The target is methionine–tRNA ligase from Planctomycetota.

Target sequence: MSRAPQRRAPCCGVRGMRPPPIAPPWTGVRRPEDRTMTEASDIITIGDFAKVKLRVARVLEAREHPNADKLLILKVDLGGERRQICAGLRGHYTPEQLVGRNLVVVANLAPRMMRGEESNGMLLAASDGEHRRVVFLTPEADIEPGAAVS

Starting minibinder sequence: SEVREVEILGERFPLRLLYDEQFGRYRWRPSFPYDSDAERVEYLRENIRFTRAVLRSGLLSAEERRDEREDLRDLRRSLRHALRAYRAEQAAQ

Here is the predicted structure of the unmutated complex.
């Protein structure tokens, strides 16, 4: 288990040299939230809120997450676009209760991996301070999937 | 996000940088849109193929290897789940 000695080649000068290899792409990148531990204010501007794209989504399918006890896997219709979302509704709703229901979702959230499943979006839910009740948000009356929420 | 093509042990992988909630960090991995059970199966198979290649590469720290092995276990369970769902859908036709 010896290390090869490191040495400089004498002619590393100019030539159509490619940049050195960057770090392997499988090396993790620190989460941006590491910078937020010093933030004091949670007041946002209307411009900040405008960045969040809320849409009505209709649940086409719902299943238990195979690797996470608190998650359901939802396939939703966003008005001609379909997505998979992992949602913390397990134990509060059964999959059968969700099929055909309308949700309010954050449509422009970057995709995330959650225990071997991709989640592309986030539904909105209200909960009490103890999380004994978790209730998803829905339009008061039926409306087409993909409708904008503002 | 940007797609970056990487070669590992002679195999090519188009990768995207995604946040992984379980490990609390961004990780490069295969990712593409899908909206059918068959495509979900393909997605999971591609991720398993990538994860195995990375594990065989010898490039991971001991900690990174443990994380990738845990992820591989989860991906395999997800694939079995996806295949069962696909077969159930076919049977209901």
């Amino acid at each position: 288990m010896s290390r090869a000695p490191q040495r400089r080649a004498p002619c590393c000068g100019v030539r159509g040299m490619r940049p050195p290899p960057i770090a392997p792409p499988w090396t993790g990148v620190r989460r941006p939230e590491d910078r937020t531990m010093t933030e004091a204010s949670d007041i946002i501007t209307i411009g900040d809120f405008a960045k969040v794209k809320l849409r009505v989504a209709r649940v086409l399918e719902a299943r238990e997450h195979p690797n996470a006890d608190k998650l359901l896997i939802l396939k939703v219709d966003l008005g001609g676009e379909r997505r998979q979302i992992c949602a913390g509704l397990r134990g509060h709703y059964t999959p059968e209760q969700l099929v055909g229901r309308n949700l309010v979702v954050v449509a422009n959230l970057a995709p995330r991996m959650m225990r071997g499943e991709e989640s592309n979006g986030m539904l909105l839910a209200a909960s009490d301070g103890e999380h004994r009740r978790v209730v998803f948000l829905t339009p008061e009356a039926d409306i087409e999937p993909g409708a904008a929420v503002s | 996000s940007e797609v970056r093509e990487v070669e590992i042990l002679g195999e090519r992988f188009p990768l995207r940088l995604l946040y992984d909630e379980q490990f609390g960090r961004y990780r490069w991995r295969p990712s593409f849109p899908y909206d059918s059970d068959a495509e979900r199966v393909e997605y999971l198979r591609e991720n398993i193929r990538f994860t195995r290649a990375v594990l065989r590469s010898g490039l991971l720290s001991a900690e990174e290897r443990r994380d990738e092995r845990e992820d591989l276990r989860d991906l395999r369970r997800s694939l079995r789940h996806a295949l069962r769902a696909y077969r159930a859908e076919q049977a209901a036709q």

Every structure and outcome here is a computational prediction, and none has been measured.

## Round 1

How does L18M/H81Q affect the binder compared with the starting design?

Prediction: It probably underperforms the start, which remains the incumbent.

In the binder's second strand, Met18 keeps leucine's contacts with target Pro111, Met113 and Glu118 and adds Arg112. In the second helix, Gln81 retains a hydrogen bond to the backbone of target Glu64 but loses histidine's packing against Arg63. That loss may outweigh the gain, though neither mutation is tested alone.

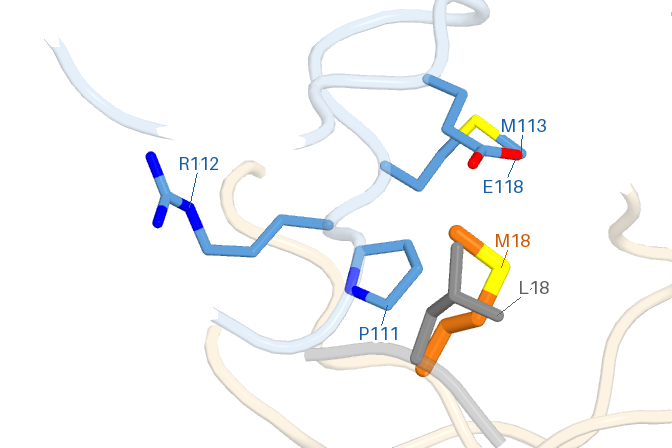
L18M beside target Pro111, Arg112, Met113 and Glu118, with the old side chain gray, the new one orange and target residues blue. Only one of the repeated predictions is pictured each time, with dashes for its possible hydrogen bonds; the discussion ignores those that don't recur across predictions.

## Round 2

What does D35S/H81Q do to the strength of the complex?

Prediction: It weakens the modelled complex greatly.

Binder loop residue Ser35 keeps a backbone hydrogen bond to target Lys75 but gives up aspartate's contact with Arg82. Binder Gln81 now touches only target Pro66, losing Arg63 and Glu64. A second setback involving glutamine suggests that the flat histidine ring suits this spot.

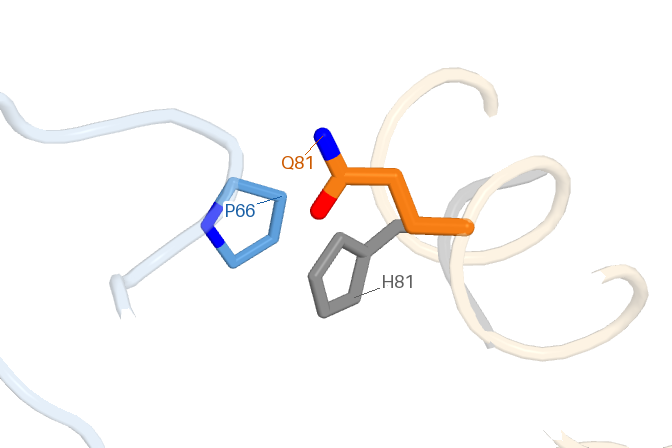
H81Q near target Pro66, with the old binder superimposed on the new pose.

## Round 3

True or false: with W28I/D74H/R77L, the binder no longer binds as well as the incumbent?

Prediction: True, it is expected to bind far less well.

In the incumbent, Trp28 rests against target Trp26, Asp74 forms a salt bridge with target Arg115, and Arg77 lies along target Pro66 and Asn67. The mutations remove a large ring and two charges, but the variant cannot be placed reliably, so its contacts are unknown.

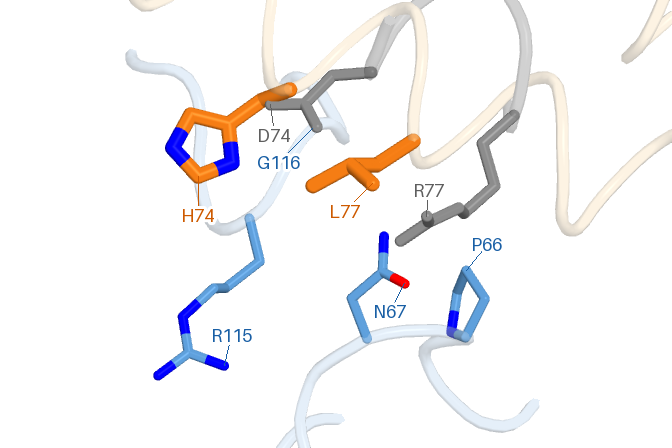
D74H and R77L with target Pro66, Asn67, Arg115 and Gly116.

## Round 4

Is the effect of Q22E/Y26P/S78N on interface affinity enhancing, neutral or detrimental?

Prediction: Detrimental to computed affinity.

Binder Glu22 gains a salt bridge to target Arg115, and binder Asn78 adds a hydrogen bond to that arginine's backbone. However, binder Pro26 loses tyrosine's backbone pairing with target Val29 and its packing against Arg31 and Pro32. Proline lacks a backbone NH and may distort the binder's third strand.

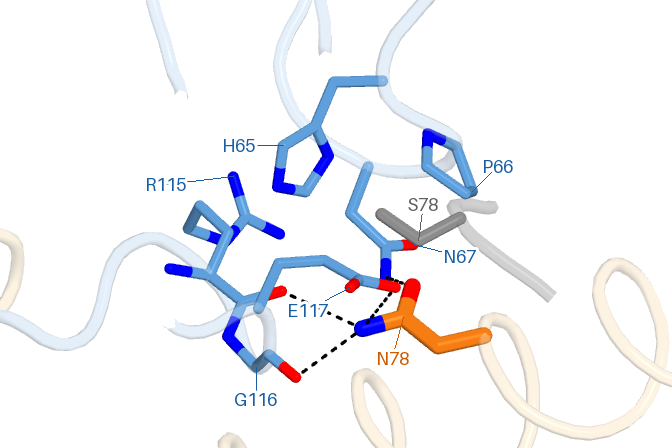
S78N among target Asn67, Arg115, Gly116 and Glu117.

## Round 5

How would you characterise the impact of Y26E/Y43H/V54L on the bound state?

Prediction: The modelled bound state is stabilised, and this variant becomes the incumbent.

In the binder's first helix, Leu54 packs against target Trp26, which the shorter valine only grazes, while His43 preserves tyrosine's hydrogen bond to target Glu118. Binder Glu26 loses the contacts with target Val29, Arg31 and Pro32, so these appear dispensable. Better hydrophobic packing is one plausible source of the gain.

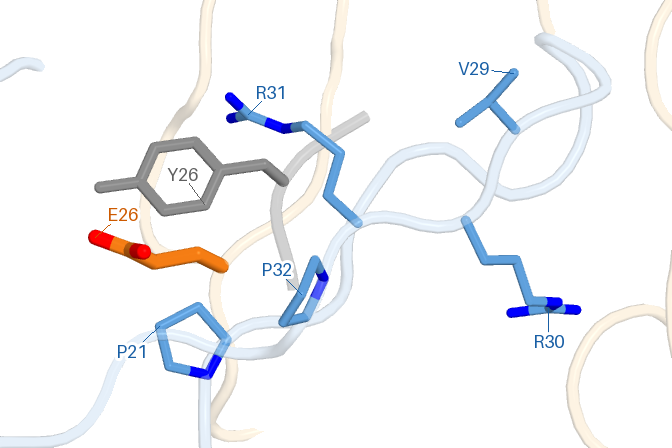
Y26E near target Val29, Arg30, Arg31 and Pro32.

## Round 6

How does a binder carrying L15W/D20L compare with the incumbent?

Prediction: It probably underperforms by a wide margin.

Both positions lie in the binder's second strand, where Leu15 has no lasting target contact and Asp20 sits against target Met113. Leucine might seem a natural partner for methionine, yet no dependable pose emerges. Either the lost aspartate or the bulky tryptophan could be responsible.

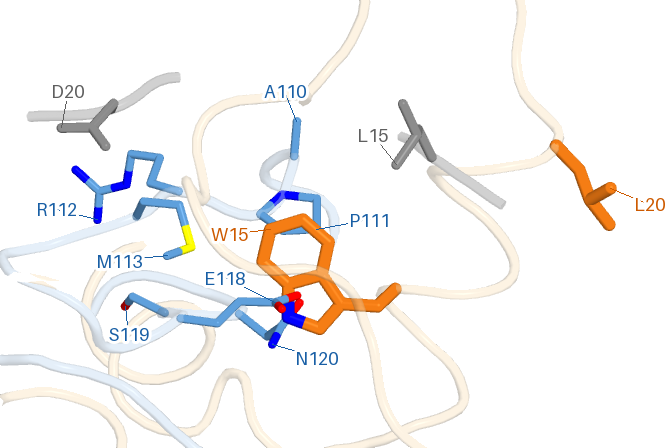
D20L and L15W superimposed on the earlier pose, with target Pro111, Arg112, Met113 and Glu118.

## Round 7

What happens to the strength of the complex with F50L/L54V?

Prediction: Its computed strength falls sharply.

Binder Phe50 and Leu54, a helical turn apart, both press against target Trp26. Shrinking them together plausibly leaves too little hydrophobic surface for that ring, although the variant's placement is too uncertain to confirm this.

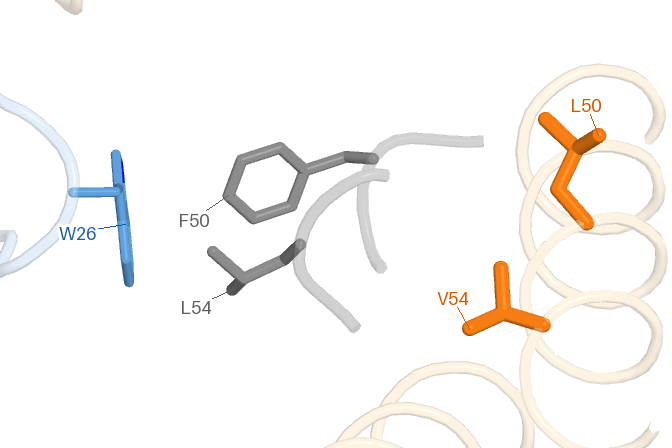
F50L and L54V superimposed on the earlier pose beside target Trp26.

## Round 8

True or false: Y34S/D35S/E46A leaves the binder binding less well than the incumbent?

Prediction: False; it is predicted to bind better, and all three mutations carry forward.

Binder Ser34 trades tyrosine's hydrogen bond to target Gln84 for backbone hydrogen bonds to Lys75 and Glu118. Binder Ser35 adds a hydrogen bond to the backbone of target Arg82, while position 46 makes no consistent contact before or after. Binder His43 also moves from target Glu118 to Met113 and Gly116. Smaller side chains may let the loop settle closer.

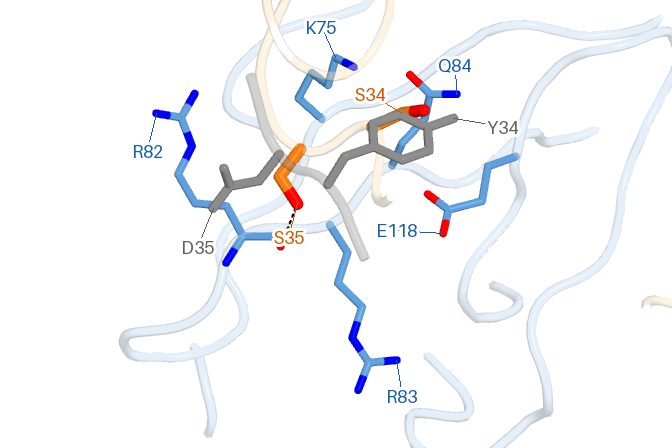
Y34S and D35S with target Lys75, Arg82, Gln84 and Glu118.

## Round 9

How should E21Y/F32Y/S35E be classified for affinity: enhancing, neutral or detrimental?

Prediction: Strongly detrimental in the model.

Binder Tyr21 keeps the backbone pairing with target Met113 but replaces glutamate's salt bridge to Arg112 with a hydrogen bond. Binder Glu35 loses serine's bond to the backbone of target Arg82, and position 32 still only brushes target Glu118. Both polar losses may contribute.

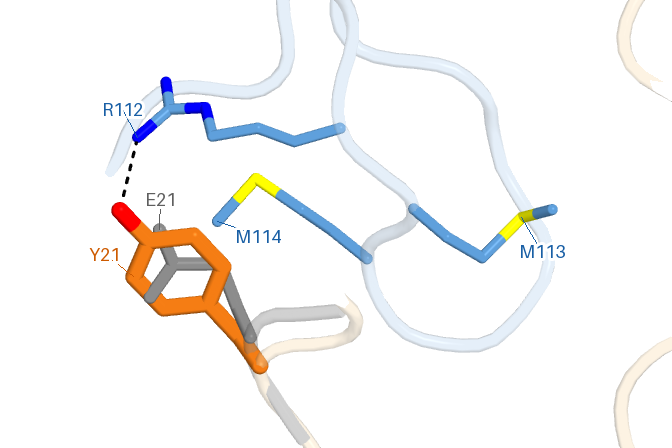
E21Y beside target Arg112, Met113 and Met114.

## Round 10

What is the impact of R4F/Y19Q/D74S on the bound state?

Prediction: The modelled bound state is greatly destabilised.

Binder Phe4 gains packing against target Pro21 and Pro25, and binder Gln19 adds a hydrogen bond to target Arg31. Binder Ser74 still holds target Asn67 but cannot replace aspartate's salt bridge to Arg115, and binder Leu18 slips off target Met113. These losses seem to outweigh the additions.

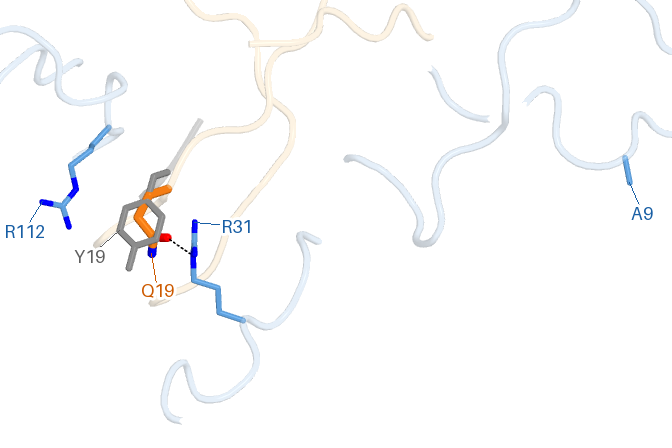
Y19Q with target Ala9, Arg31 and Arg112.

## Round 11

How does E26Q/S35D fare against the incumbent?

Prediction: It probably underperforms.

Binder position 26 loses only a glancing contact with target Arg31. Restoring binder Asp35 removes the hydrogen bond to the backbone of target Arg82, and neighbouring binder Ser34 lets go of target Gln84 and Glu118. Serine's hydroxyl can donate a hydrogen bond where a carboxylate cannot, which may matter in this loop.

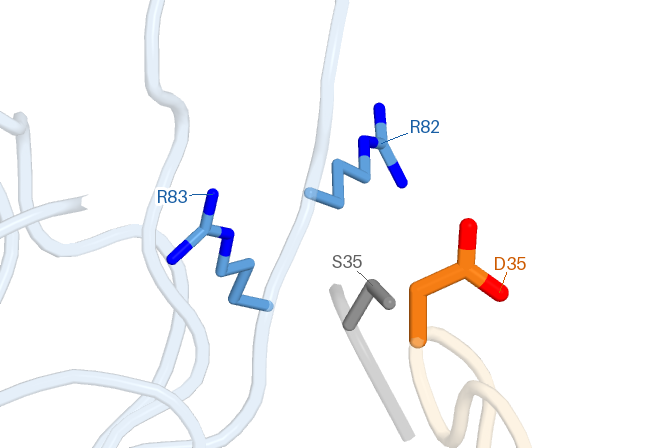
S35D beside target Arg82 and Arg83.

## Round 12

What does D20W/W28I do to the strength of the complex?

Prediction: It is expected to weaken the complex severely.

The incumbent's Trp28 lies against target Pro24 and Pro25 and hydrogen bonds to the backbone of Ile22 and Ala23, which an isoleucine side chain cannot do. Tryptophan in place of binder Asp20 might also crowd target Met113. Without a trustworthy pose, both explanations remain tentative.

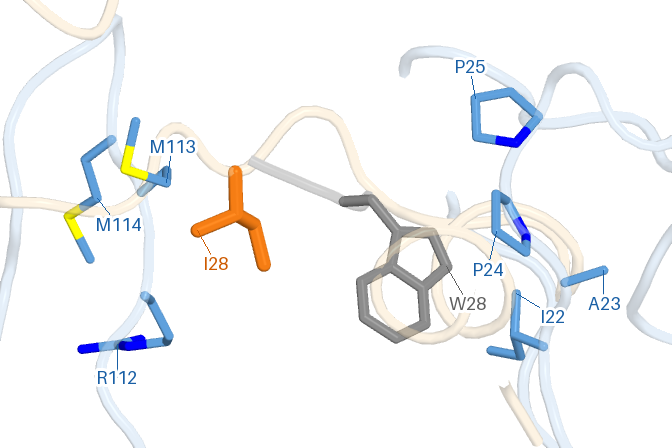
W28I superimposed on the earlier pose, with target Ile22, Ala23, Pro24 and Pro25.

## Round 13

True or false: with G24M/R40K, binding falls short of the incumbent's?

Prediction: True, predicted binding is much poorer.

Binder Arg40 forms a salt bridge with target Glu117, and lysine keeps the charge but has less reach. Binder Gly24 has no regular target partner, though its flexibility may help the third strand begin. The variant finds no convincing pose, leaving the cause unresolved.

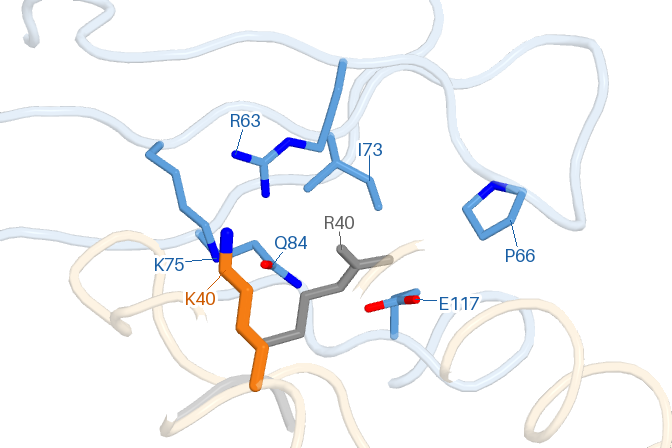
R40K superimposed on the earlier pose, near target Arg63, Lys75 and Glu117.

## Round 14

Is E21P/Q22K/H81I enhancing, neutral or detrimental for interface affinity?

Prediction: Highly detrimental to modelled affinity.

Binder Pro21, lacking both a charge and a backbone NH, loses the salt bridge to target Arg112 and the pairing with Met113. Binder Lys22 brings a positive charge close to target Arg115. Binder Ile81 keeps target Pro66 but loses Arg63 and Glu64. Each change plausibly carries a cost.

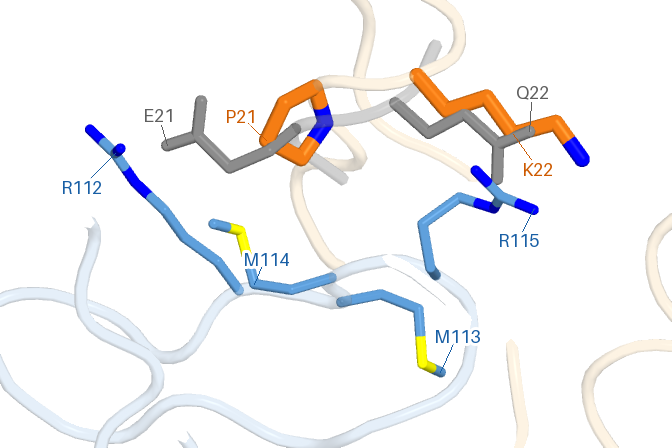
E21P and Q22K beside target Arg112, Met113, Met114 and Arg115.

## Round 15

How would you characterise the bound state after E21D/E64D?

Prediction: It is computed to be far less stable.

Both mutations preserve charge while shortening the side chain, yet no reliable pose results. Binder Glu64 has no persistent target contact, so suspicion falls on position 21, where aspartate may be too short to engage target Arg112 well. An effect on the second helix is also possible.

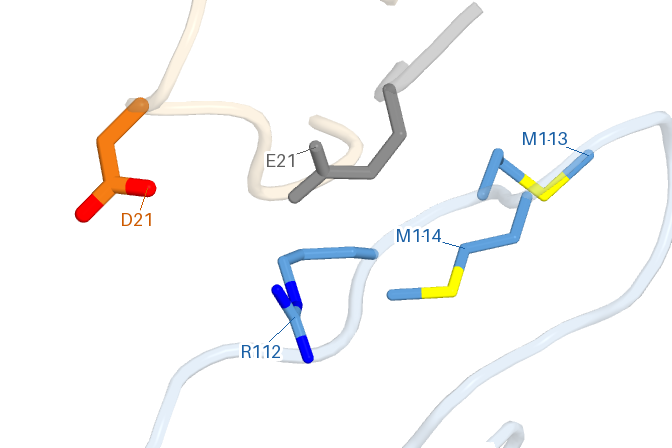
E21D superimposed on the earlier pose, with target Arg112, Met113 and Met114.

## Round 16

How does L18M/D37N affect the binder relative to the incumbent?

Prediction: It probably outperforms the incumbent, and takes its place.

Binder Asp37 forms a salt bridge with target Arg63 but sits near the negative Glu61. Neutral Asn37 gives up the bridge and hydrogen bonds to that glutamate, plausibly relieving repulsion. Binder Met18 extends its packing from target Met113 to Pro111 and Arg112. Since L18M also appears in the unsuccessful Round 1, its own contribution is uncertain.

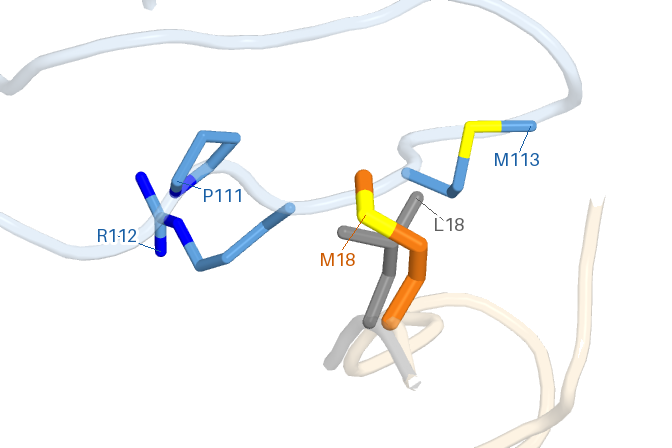
L18M with target Pro111, Arg112 and Met113.

## Round 17

What does E7D/E21S/R77E do to the strength of the complex?

Prediction: It weakens the predicted complex substantially.

The binder adopts a different pose. Its Ser21 abandons target Arg112, Met113 and Met114 and merely skims Gly88 and Met122. Binder position 77 moves from target Pro66 to Met113, while position 7 stays uninvolved. The rearrangement fits an anchoring role for Glu21, though the charge reversal at 77 may contribute.

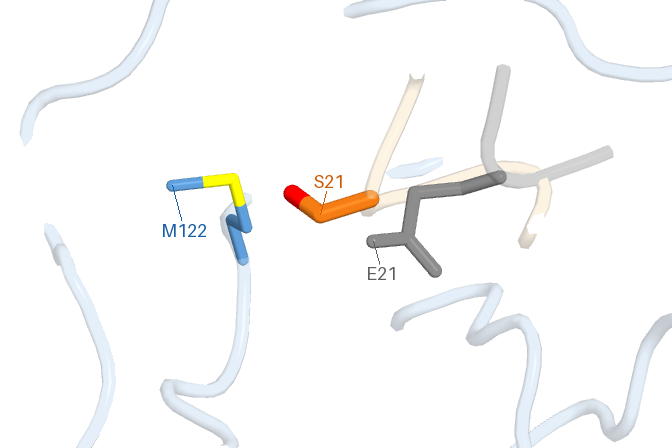
E21S near target Met122, with the old binder superimposed on the new pose.

## Round 18

True or false: with S34M/R40Y/L44K, the binder no longer binds as well as the incumbent?

Prediction: True, it is expected to bind less well.

Binder Tyr40 replaces arginine's salt bridge to target Glu117 with a hydrogen bond and packing, while binder Lys44 supplies a new bridge to that glutamate. However, binder Met34 loses the backbone bonds to target Lys75 and Glu118, and binder Ser35 loses its bond to target Arg82. The new helix contacts apparently cannot offset the disturbed loop.

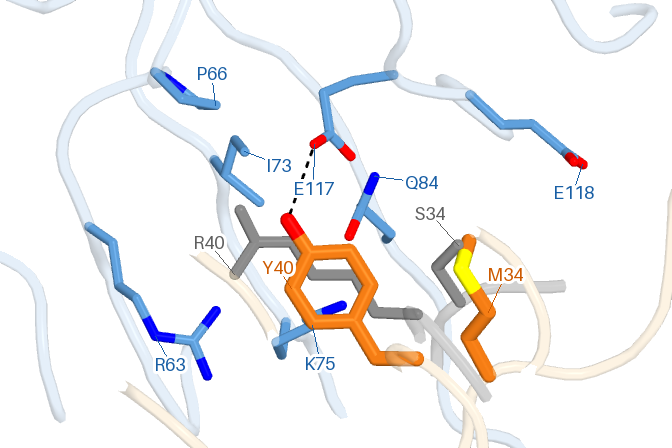
R40Y and S34M with target Lys75, Gln84, Glu117 and Glu118.

## What the predictions favor

The best design is the Round 16 variant, which carries L18M/Y26E/Y34S/D35S/D37N/Y43H/E46A/V54L and is predicted to bind far better than the start.

Final sequence: SEVREVEILGERFPLRLMYDEQFGRERWRPSFPSSSNAERVEHLRANIRFTRALLRSGLLSAEERRDEREDLRDLRRSLRHALRAYRAEQAAQ

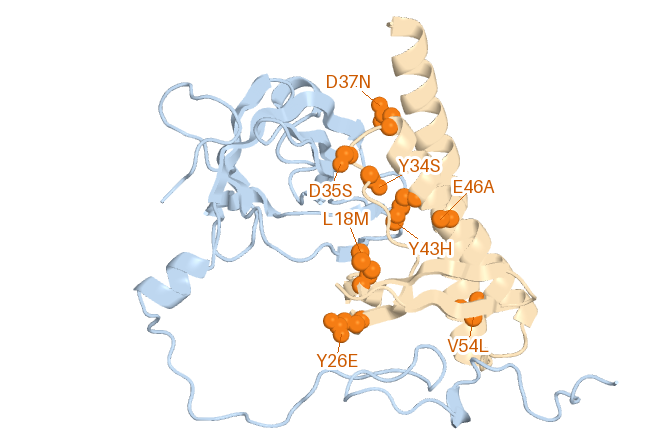
The final complex, with the target pale blue, the binder pale orange and side chains that differ from the start shown as orange spheres.

The predictions favor a binder whose residues 18 to 22 run along target Pro111 to Arg115, with Tyr19 and Glu21 pairing backbone to backbone with target Met113. They favor a hydrophobic side chain at binder position 18 and well-placed charges nearby: binder Glu21, Asp74 and Arg40 opposite target Arg112, Arg115 and Glu117, respectively. Every variant that replaces Glu21 fares far worse, even with aspartate. In the final model, binder Glu26 also pairs with target Arg30.

Elsewhere on the binder, the preferred pattern is small serines at 34 and 35, a neutral amide at 37 facing target Glu61, and histidines at 43 and 81 against target Met113 and Arg63, respectively. Binder Asp20 and Trp28 appear worth keeping, as do the large hydrophobic residues at 50 and 54, although their packing against target Trp26 is not among the final contacts.

The predictions disfavor proline at binder position 21 or 26, a positive charge beside target Arg115, and bulky or acidic replacements for the paired serines. Because mutations always come in groups, these preferences are inferences, but added contacts repeatedly fail to rescue a design that gives up its salt bridge to target Arg112 or Arg115.